Biochemist: An arginine juts from an alanine-rich helix on our target, the divalent cation tolerance protein from Alphaproteobacteria. Facing it is a 68-residue minibinder.

The target sequence is: MSLPSPETALFHGEPAYRVAVQVPEADEARLRAAILAADSLKYGDYDSVTFTTQPGIQRYRSLGTGRNAPSGGVVEVPCAELAFLVPRDPAVLTQVLQAIHQVHPYEEPVVVVTEALRTRHVPGSVEDNPNKFWNRPEADWVPGDLRTAGPAGDKS

The starting binder is: RRRPLTPAERRARLEELMESFFGEALAAGSPNSVDGIAEGFLAVFKEPDLQELIRARAAEVREEVLRQ

In silico complex, binder last:
């Protein structure tokens, strides 16, 4: 059963796959580079759209049936999650998953794929919306050292 | 179904990616990021001419980072 595809004056739905990969922090850049080499991760007027968490704690115990010796107990390692959306196209998904498996440091990477709906904004629909960044003063959302008129000056 | 990129299109895609990713590494001043990025590209762009391009560009960027 497919996900609904809601539509309003503000947005419409688009089918996608959501991919989430658990990865050590030291390997994140290599993983992200390989993913983007496989697909541009286009999202409307943007590409390269990914999200990486701060590291959490990945836990596992090696059973000794693969390359690692049995670990005796549960091992805890710092690990981030890198998540992104690819088009709902199995060939694209396969290429991206192949890139992940090529560069991921683990024998068994933790990779989850889910069918997803993503939303796409309707251009022009929110031009006067007071919550949008182009209608807000920089002081409300830009750190002081990045503001065009802040104490540190323009750093762009 | 996407069509495969032509060799020229694949090279152009790689050059775009290298500009973006190595630009990030230069801004961060991180030679280890340069190496990681290059390894990621090498895993996907297997053509020998593209492999040479990645390695050459990574070497240039790594030297520039170290000069900072």
């Amino acid at each position: 059963m497919s996900l609904p595809s809601p539509e309003t004056a503000l947005f419409h739905g688009e089918p996608a796959y959501r991919v989430a990969v658990q990865v050590p922090e030291a390997d994140e850049a290599r993983l992200r580079a390989a993913i983007l080499a496989a697909d541009s991760l286009k999202y409307g007027d943007y590409d390269s759209v990914t999200f990486t968490t701060q590291p959490g704690i990945q836990r596992y115990r090696s059973l000794g049936t693969g390359r690692n010796a049995p670990s005796g107990g549960v091992v805890e390692v710092p690990c981030a999650e890198l998540a992104f959306l690819v088009p709902r196209d199995p060939a694209v998904l396969t290429q991206v998953l192949q890139a992940i498996h090529q560069v991921h440091p683990y024998e068994e990477p933790v990779v989850v794929v889910t069918e997803a709906l993503r939303t796409r904004h309707v251009p022009g629909s929110v031009e006067d919306n007071p919550n949008k960044f182009w209608n807000r003063p920089e002081a409300d959302w830009v750190p002081g050292d990045l503001r065009t008129a802040g104490p540190a000056g323009d750093k762009s | 179904r996407r069509r495969p990129l032509t060799p020229a299109e694949r090279r152009a895609r790689l050059e775009e990616l290298m500009e973006s990713f190595f630009g990030e590494a230069l801004a961060a001043g991180s030679p280890n990021s340069v190496d990681g990025i290059a390894e990621g590209f090498l895993a996907v762009f297997k053509e020998p001419d593209l492999q040479e391009l990645i390695r050459a560009r990574a070497a240039e960027v790594r030297e520039e980072v170290l000069r900072q």

Structural biologist: That is the target's Arg32. All the structures here are computer models, and the effects on binding are predicted from them, not measured.

Biochemist: Glu24, in the binder's first helix, forms a salt bridge with that arginine. I claim the Glu24Gln candidate is predicted to bind better than the start. Agree or disagree?

Structural biologist: Disagree; the prediction is about equal. Gln24 only grazes target Arg32, so the bridge seems dispensable in this sequence. The start remains our best so far, the incumbent.

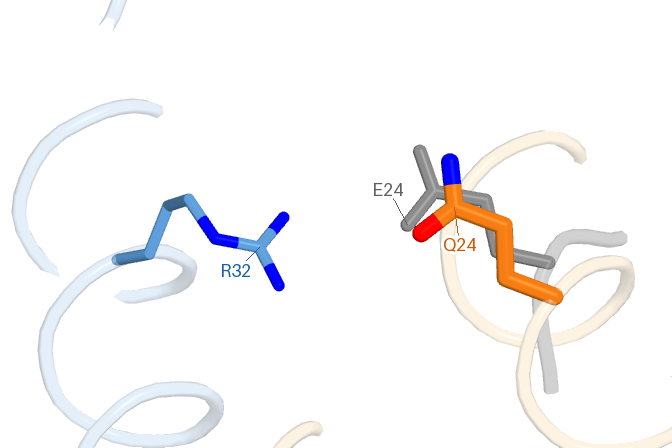
Binder Glu24Gln beside target Arg32, with the old side chain gray, the new one orange and the target's residues blue. Throughout, dashed lines are the polar contacts of just the one model drawn; the text goes by what most predictions agree on, which may be fewer bonds.

Biochemist: Ser33, in the binder's second helix, has no lasting contact with the target. Suppose Ser33Met were present. Would the binder be poorer?

Structural biologist: No, it is predicted to be far better, and becomes the incumbent. Met33 brushes target Ala29. A little extra nonpolar contact may help, but hardly explains so large a gain.

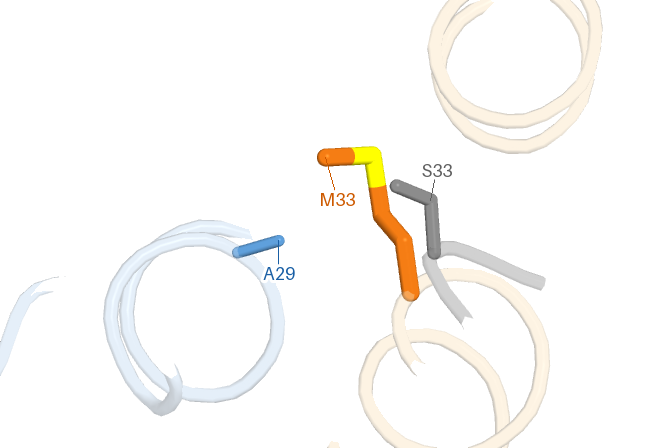
Binder Ser33Met beside target Ala29.

Biochemist: Phe41, also in the binder's second helix, rests against target Ala33. Is Phe41Trp harmful or helpful?

Structural biologist: Very harmful, by prediction. The candidate has no reliable placement on the target, so I can only infer that the larger ring fits poorly.

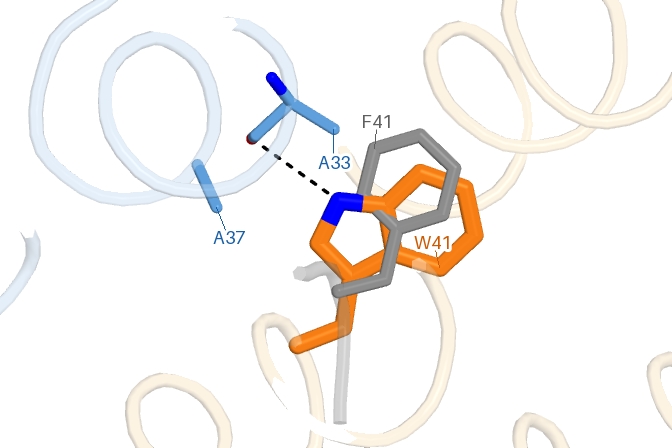
Binder Phe41Trp with target Ala33 and Ala37.

Biochemist: In the incumbent, Glu24 pairs with target Arg32 and lies near the like-charged target Glu28. What is the expected outcome of Glu24Asp?

Structural biologist: Binding is likely to be greatly impaired. Asp24 holds no consistent target contact. It keeps the charge but is one carbon shorter, probably too short to reach the arginine.

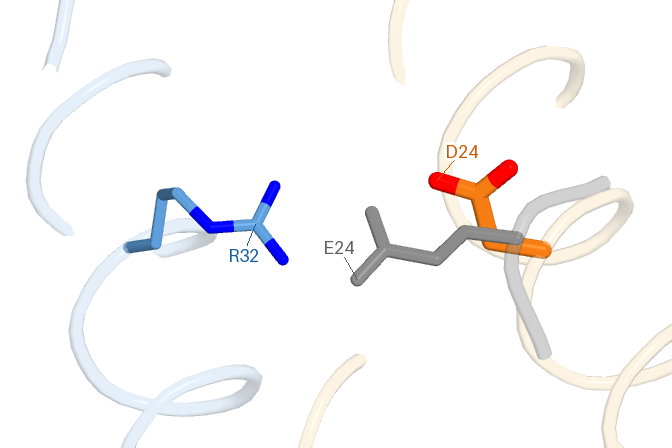
Binder Glu24Asp beside target Arg32.

Biochemist: Arg13, in the binder's first helix, hydrogen-bonds to the backbone of target Leu36 and lies against target Ser40. Val44, in its second helix, sits on target Ala34 and Ala37. In what direction, if any, would Arg13Phe with Val44Ile move binding?

Structural biologist: Sharply downward in the prediction, with no trustworthy bound arrangement. A lost hydrogen bond or crowding at the alanines could be responsible, but the two substitutions cannot be separated here.

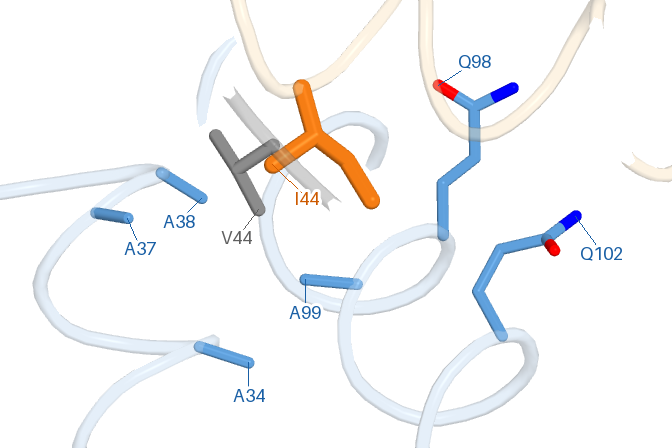
Binder Val44Ile with target Ala34, Ala37, Ala38 and nearby residues.

Biochemist: Neither binder Arg1, in the opening loop, nor binder Asn32, in the second helix, keeps a target contact. Is Arg1His with Asn32Gln expected to increase affinity?

Structural biologist: Yes, an increase is expected, and both join Met33 in the incumbent. His1 just reaches target Asp89, while binder Gln32 still has no regular partner. These contacts explain little, and neither substitution can take the credit alone.

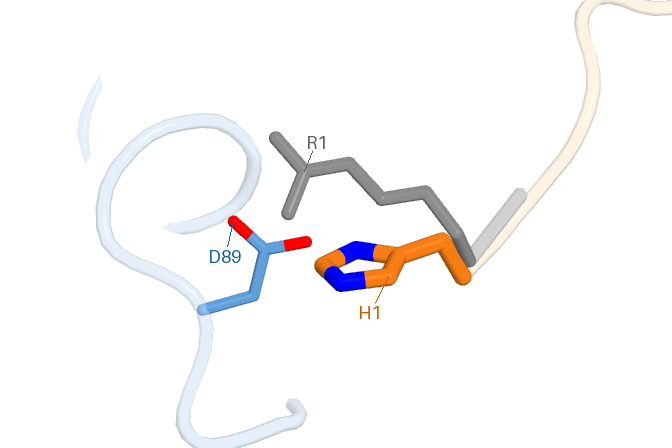
Binder Arg1His beside target Asp89.

Biochemist: Binder Arg13 now simply leans on target Ser40. My claim is that Arg13Asn is predicted to bind better than the incumbent. Do you agree?

Structural biologist: I agree, predicted binding improves, and Asn13 is carried forward. It lightly touches target Ala37, and binder Glu24 is no longer close to target Glu28. Relief of that repulsion might contribute, though the link is indirect.

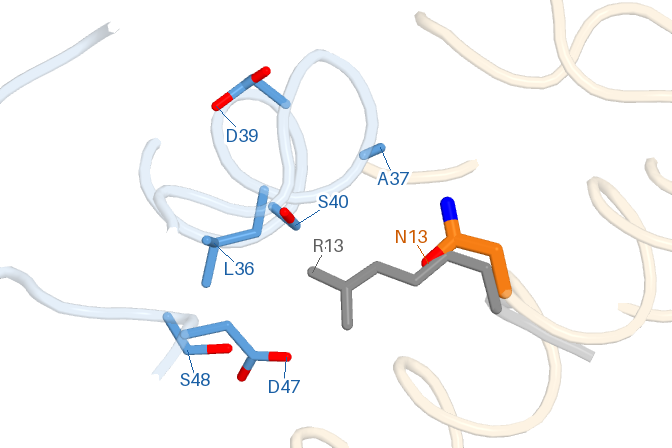
Binder Arg13Asn with target Leu36, Ala37, Asp39, Ser40, Asp47 and Ser48.

Biochemist: Suppose Asn13Asp were present, at that light contact with target Ala37. Would this become a poorer binder?

Structural biologist: Yes, poorer by prediction, so Asn13 stays. Asp13 has no sustained target contact. The two side chains are similar in size, which points to charge, perhaps repulsion from target Asp39 and Asp47.

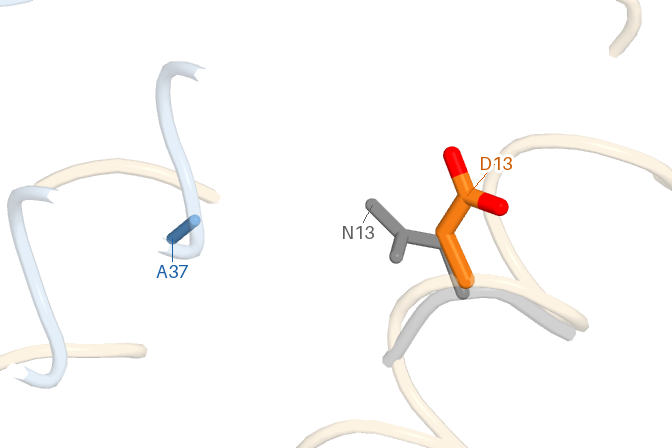
Binder Asn13Asp beside target Ala37.

Biochemist: Ile37, in the binder's second helix, only skims target Ala29, Arg30 and Ala33. Does Ile37Asn help or harm the complex?

Structural biologist: It is predicted to harm it severely, and the model settles on no convincing pose. Isoleucine may shield a nonpolar patch or support the binder's own helices, jobs that suit polar asparagine poorly. Light contact need not mean a residue is expendable.

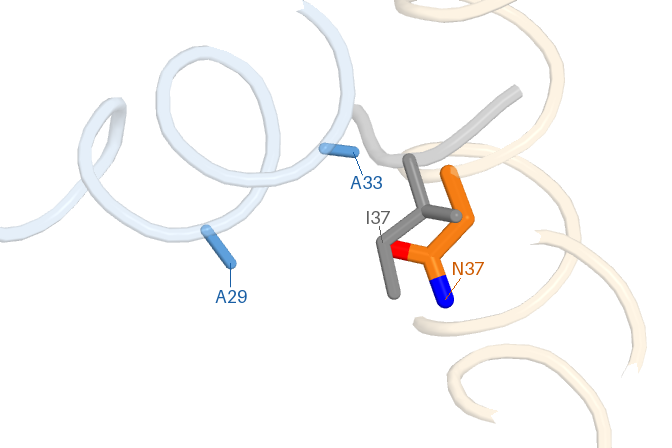
Binder Ile37Asn with target Ala29 and Ala33.

Biochemist: Binder Phe41 still rests on target Ala33. Give me the expected outcome of Phe41Gln relative to the incumbent.

Structural biologist: Likely impaired. Gln41 hardly meets that alanine, whose methyl group is probably better covered by a flat, nonpolar ring. With tryptophan also losing, both size and chemistry seem to matter.

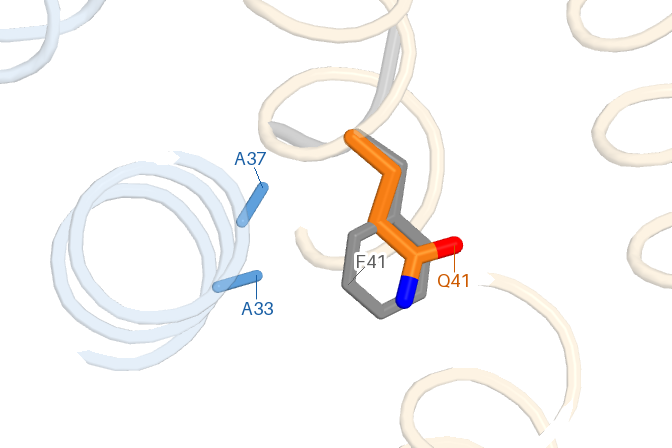
Binder Phe41Gln with target Ala33 and Ala37.

Biochemist: Leu17, in the binder's first helix, nestles against target Leu36 and Ala37. Which way, if any, would Leu17Trp move binding?

Structural biologist: Far downward, as modelled. Trp17 keeps target Leu36, trades Ala37 for Ser40 and hydrogen-bonds to target Ser48, while binder Ile37 settles onto target Ala29. The added contacts apparently cannot make up for leucine's snug fit against the helix.

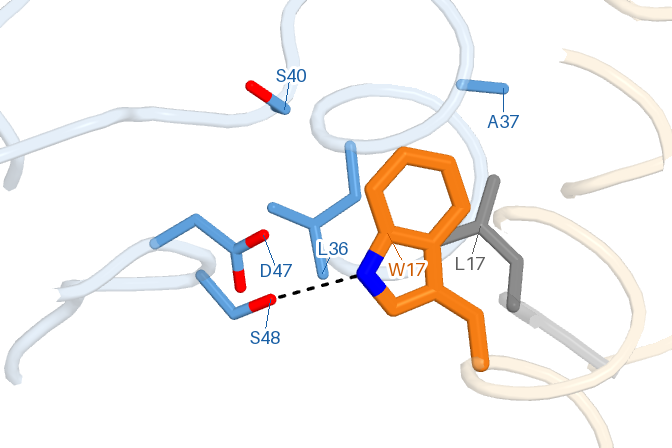
Binder Leu17Trp with target Leu36, Ala37, Ser40, Asp47 and Ser48.

Biochemist: Binder Val44 covers target Ala34 and Ala37. Is Val44Gly expected to raise affinity?

Structural biologist: No, a decrease is expected. Gly44 makes only faint contact with target Ala37, and binder Leu17 loses its packing there too. Removing the side chain probably leaves a gap, and glycine may also loosen the helix.

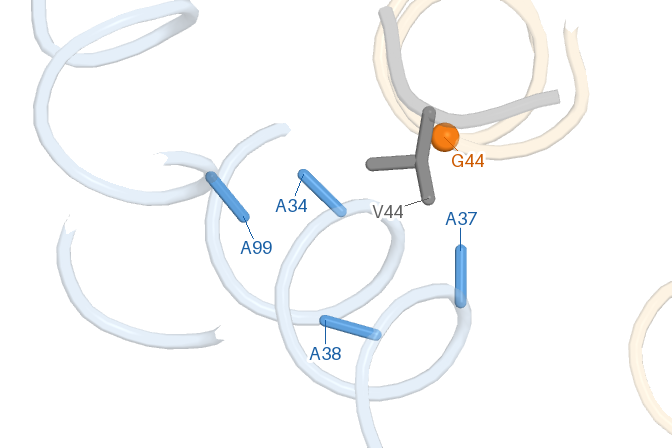
Binder Val44Gly with target Ala34, Ala37, Ala38 and Ala99.

Biochemist: Ala43, in the binder's second helix, lies against target Gln102. I claim Ala43Leu improves predicted binding. Agree or disagree?

Structural biologist: Disagree; it is predicted to bind far worse. Leu43 meets target Val103 instead. I suspect there is room for a methyl group here, and that the longer side chain disturbs how the helix sits.

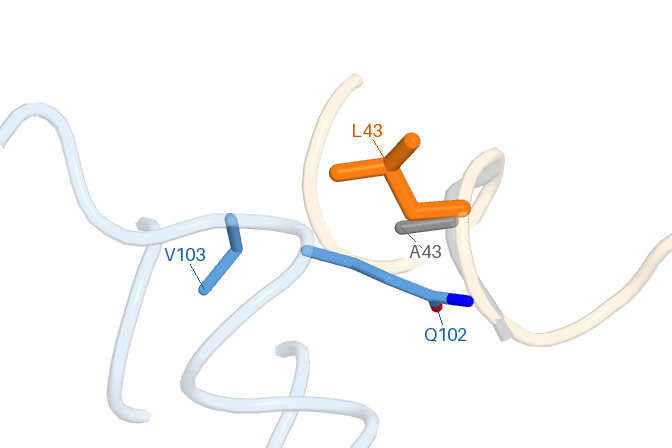
Binder Ala43Leu with target Gln102 and Val103.

Biochemist: Phe21, in the binder's first helix, spans target Arg32, Ala33 and Leu36. Glu39, in its second, rests on target Arg30. Suppose Phe21Tyr and Glu39Arg were both present. Would binding be poorer?

Structural biologist: Yes, much poorer in the prediction, with no dependable pose to inspect. Tyrosine could bury a hydroxyl without a partner, and the new arginine could repel target Arg30. Either or both might be responsible.

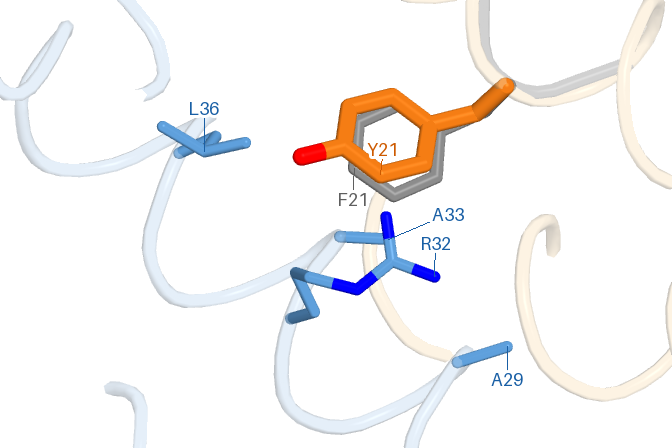
Binder Phe21Tyr, laid onto the earlier design's pose, with target Ala29, Arg32, Ala33 and Leu36.

Biochemist: Binder Glu24 still forms its salt bridge with target Arg32. In the present incumbent, is Glu24Gln harmful or helpful?

Structural biologist: Harmful this time, by prediction. Gln24 hydrogen-bonds to the arginine, presumably a weaker attraction than the charge pair. The same substitution is roughly neutral in the starting sequence, so its effect seems to depend on the rest of the binder.

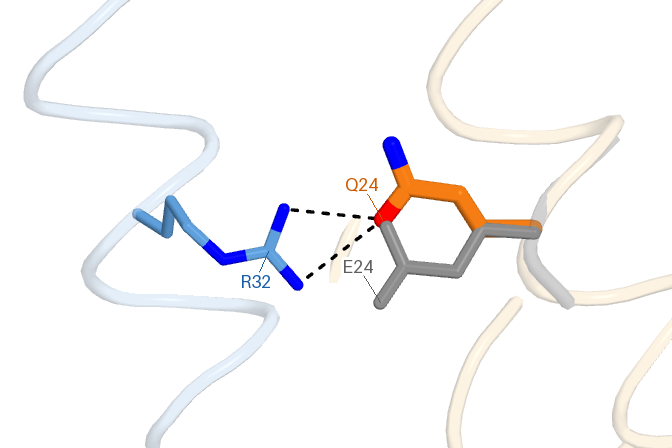
Binder Glu24Gln beside target Arg32.

Biochemist: Binder Glu39 lies along target Arg30. What outcome do you expect from Glu39Asp?

Structural biologist: Likely comparable binding, so the incumbent keeps Glu39. Asp39 lies against the same arginine, suggesting that reach matters less here than at binder position 24.

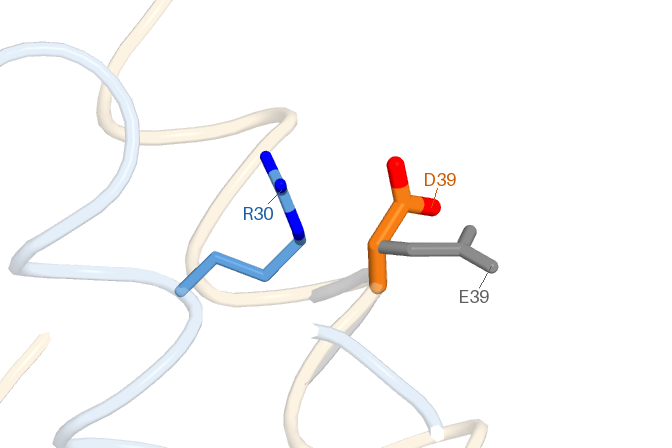
Binder Glu39Asp beside target Arg30.

Biochemist: Binder Phe21 contacts target Arg32, Ala33 and Leu36, and binder Val44 contacts target Ala34 and Ala37. In what direction, if any, would Phe21Thr with Val44Tyr move binding?

Structural biologist: Downward, as computed. Thr21 only brushes target Leu36, while Tyr44 covers target Ala37 and Ala38. Binder Ile37 gains packing on target Ala33, and binder Glu39 a salt bridge with target Arg30. Losing the phenyl ring may outweigh those gains, but neither substitution appears alone.

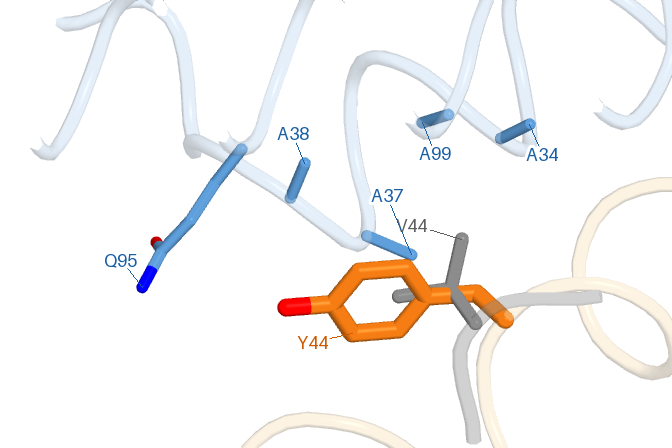
Binder Val44Tyr with target Ala34, Ala37, Ala38, Gln95 and Ala99.

Biochemist: Which candidate is best overall?

Structural biologist: The one carrying Arg1His, Arg13Asn, Asn32Gln and Ser33Met. It is predicted to bind far better than the start, and its interface is modelled with confidence.

Its sequence is: HRRPLTPAERRANLEELMESFFGEALAAGSPQMVDGIAEGFLAVFKEPDLQELIRARAAEVREEVLRQ

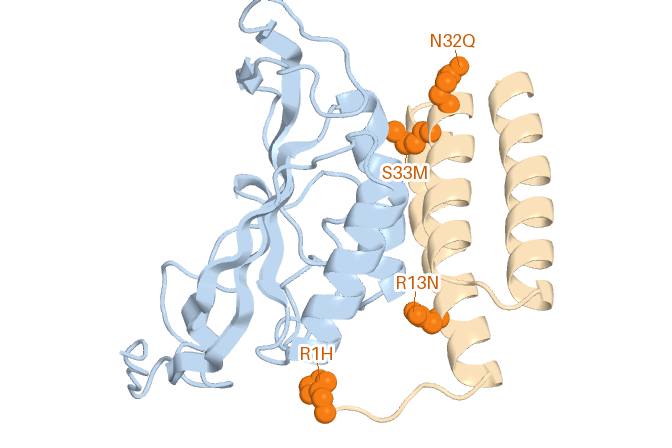
The whole final complex, with the target pale blue, the binder pale orange and the side chains that differ from the start as orange spheres.

Biochemist: So what does this target want from a binder?

Structural biologist: The predictions favor closely fitted nonpolar side chains over its alanine-rich helix. Binder Leu17 and Phe21 share target Leu36, binder Phe21 and Phe41 cover target Ala33, and binder Leu17, Val44 and Phe45 gather around target Ala37. Alongside them, the binder seems to need a hydrophobic residue at 37 and a small one at 43, facing target Gln102.

Acidic side chains appear to suit the flanking arginines: glutamate at binder position 24 to reach target Arg32, and either glutamate or aspartate at 39 for target Arg30. The predicted gains all arise outside the main contacts, from binder Met33, Asn13 and the His1 and Gln32 pair, for reasons that remain uncertain.

In the binder, the predictions argue against tryptophan at 17 or 41, leucine at 43, polar replacements at 37 or 41, glycine at 44, and aspartate at 13 or 24. They favor preserving the size and chemistry of the central side chains while exploring the edges.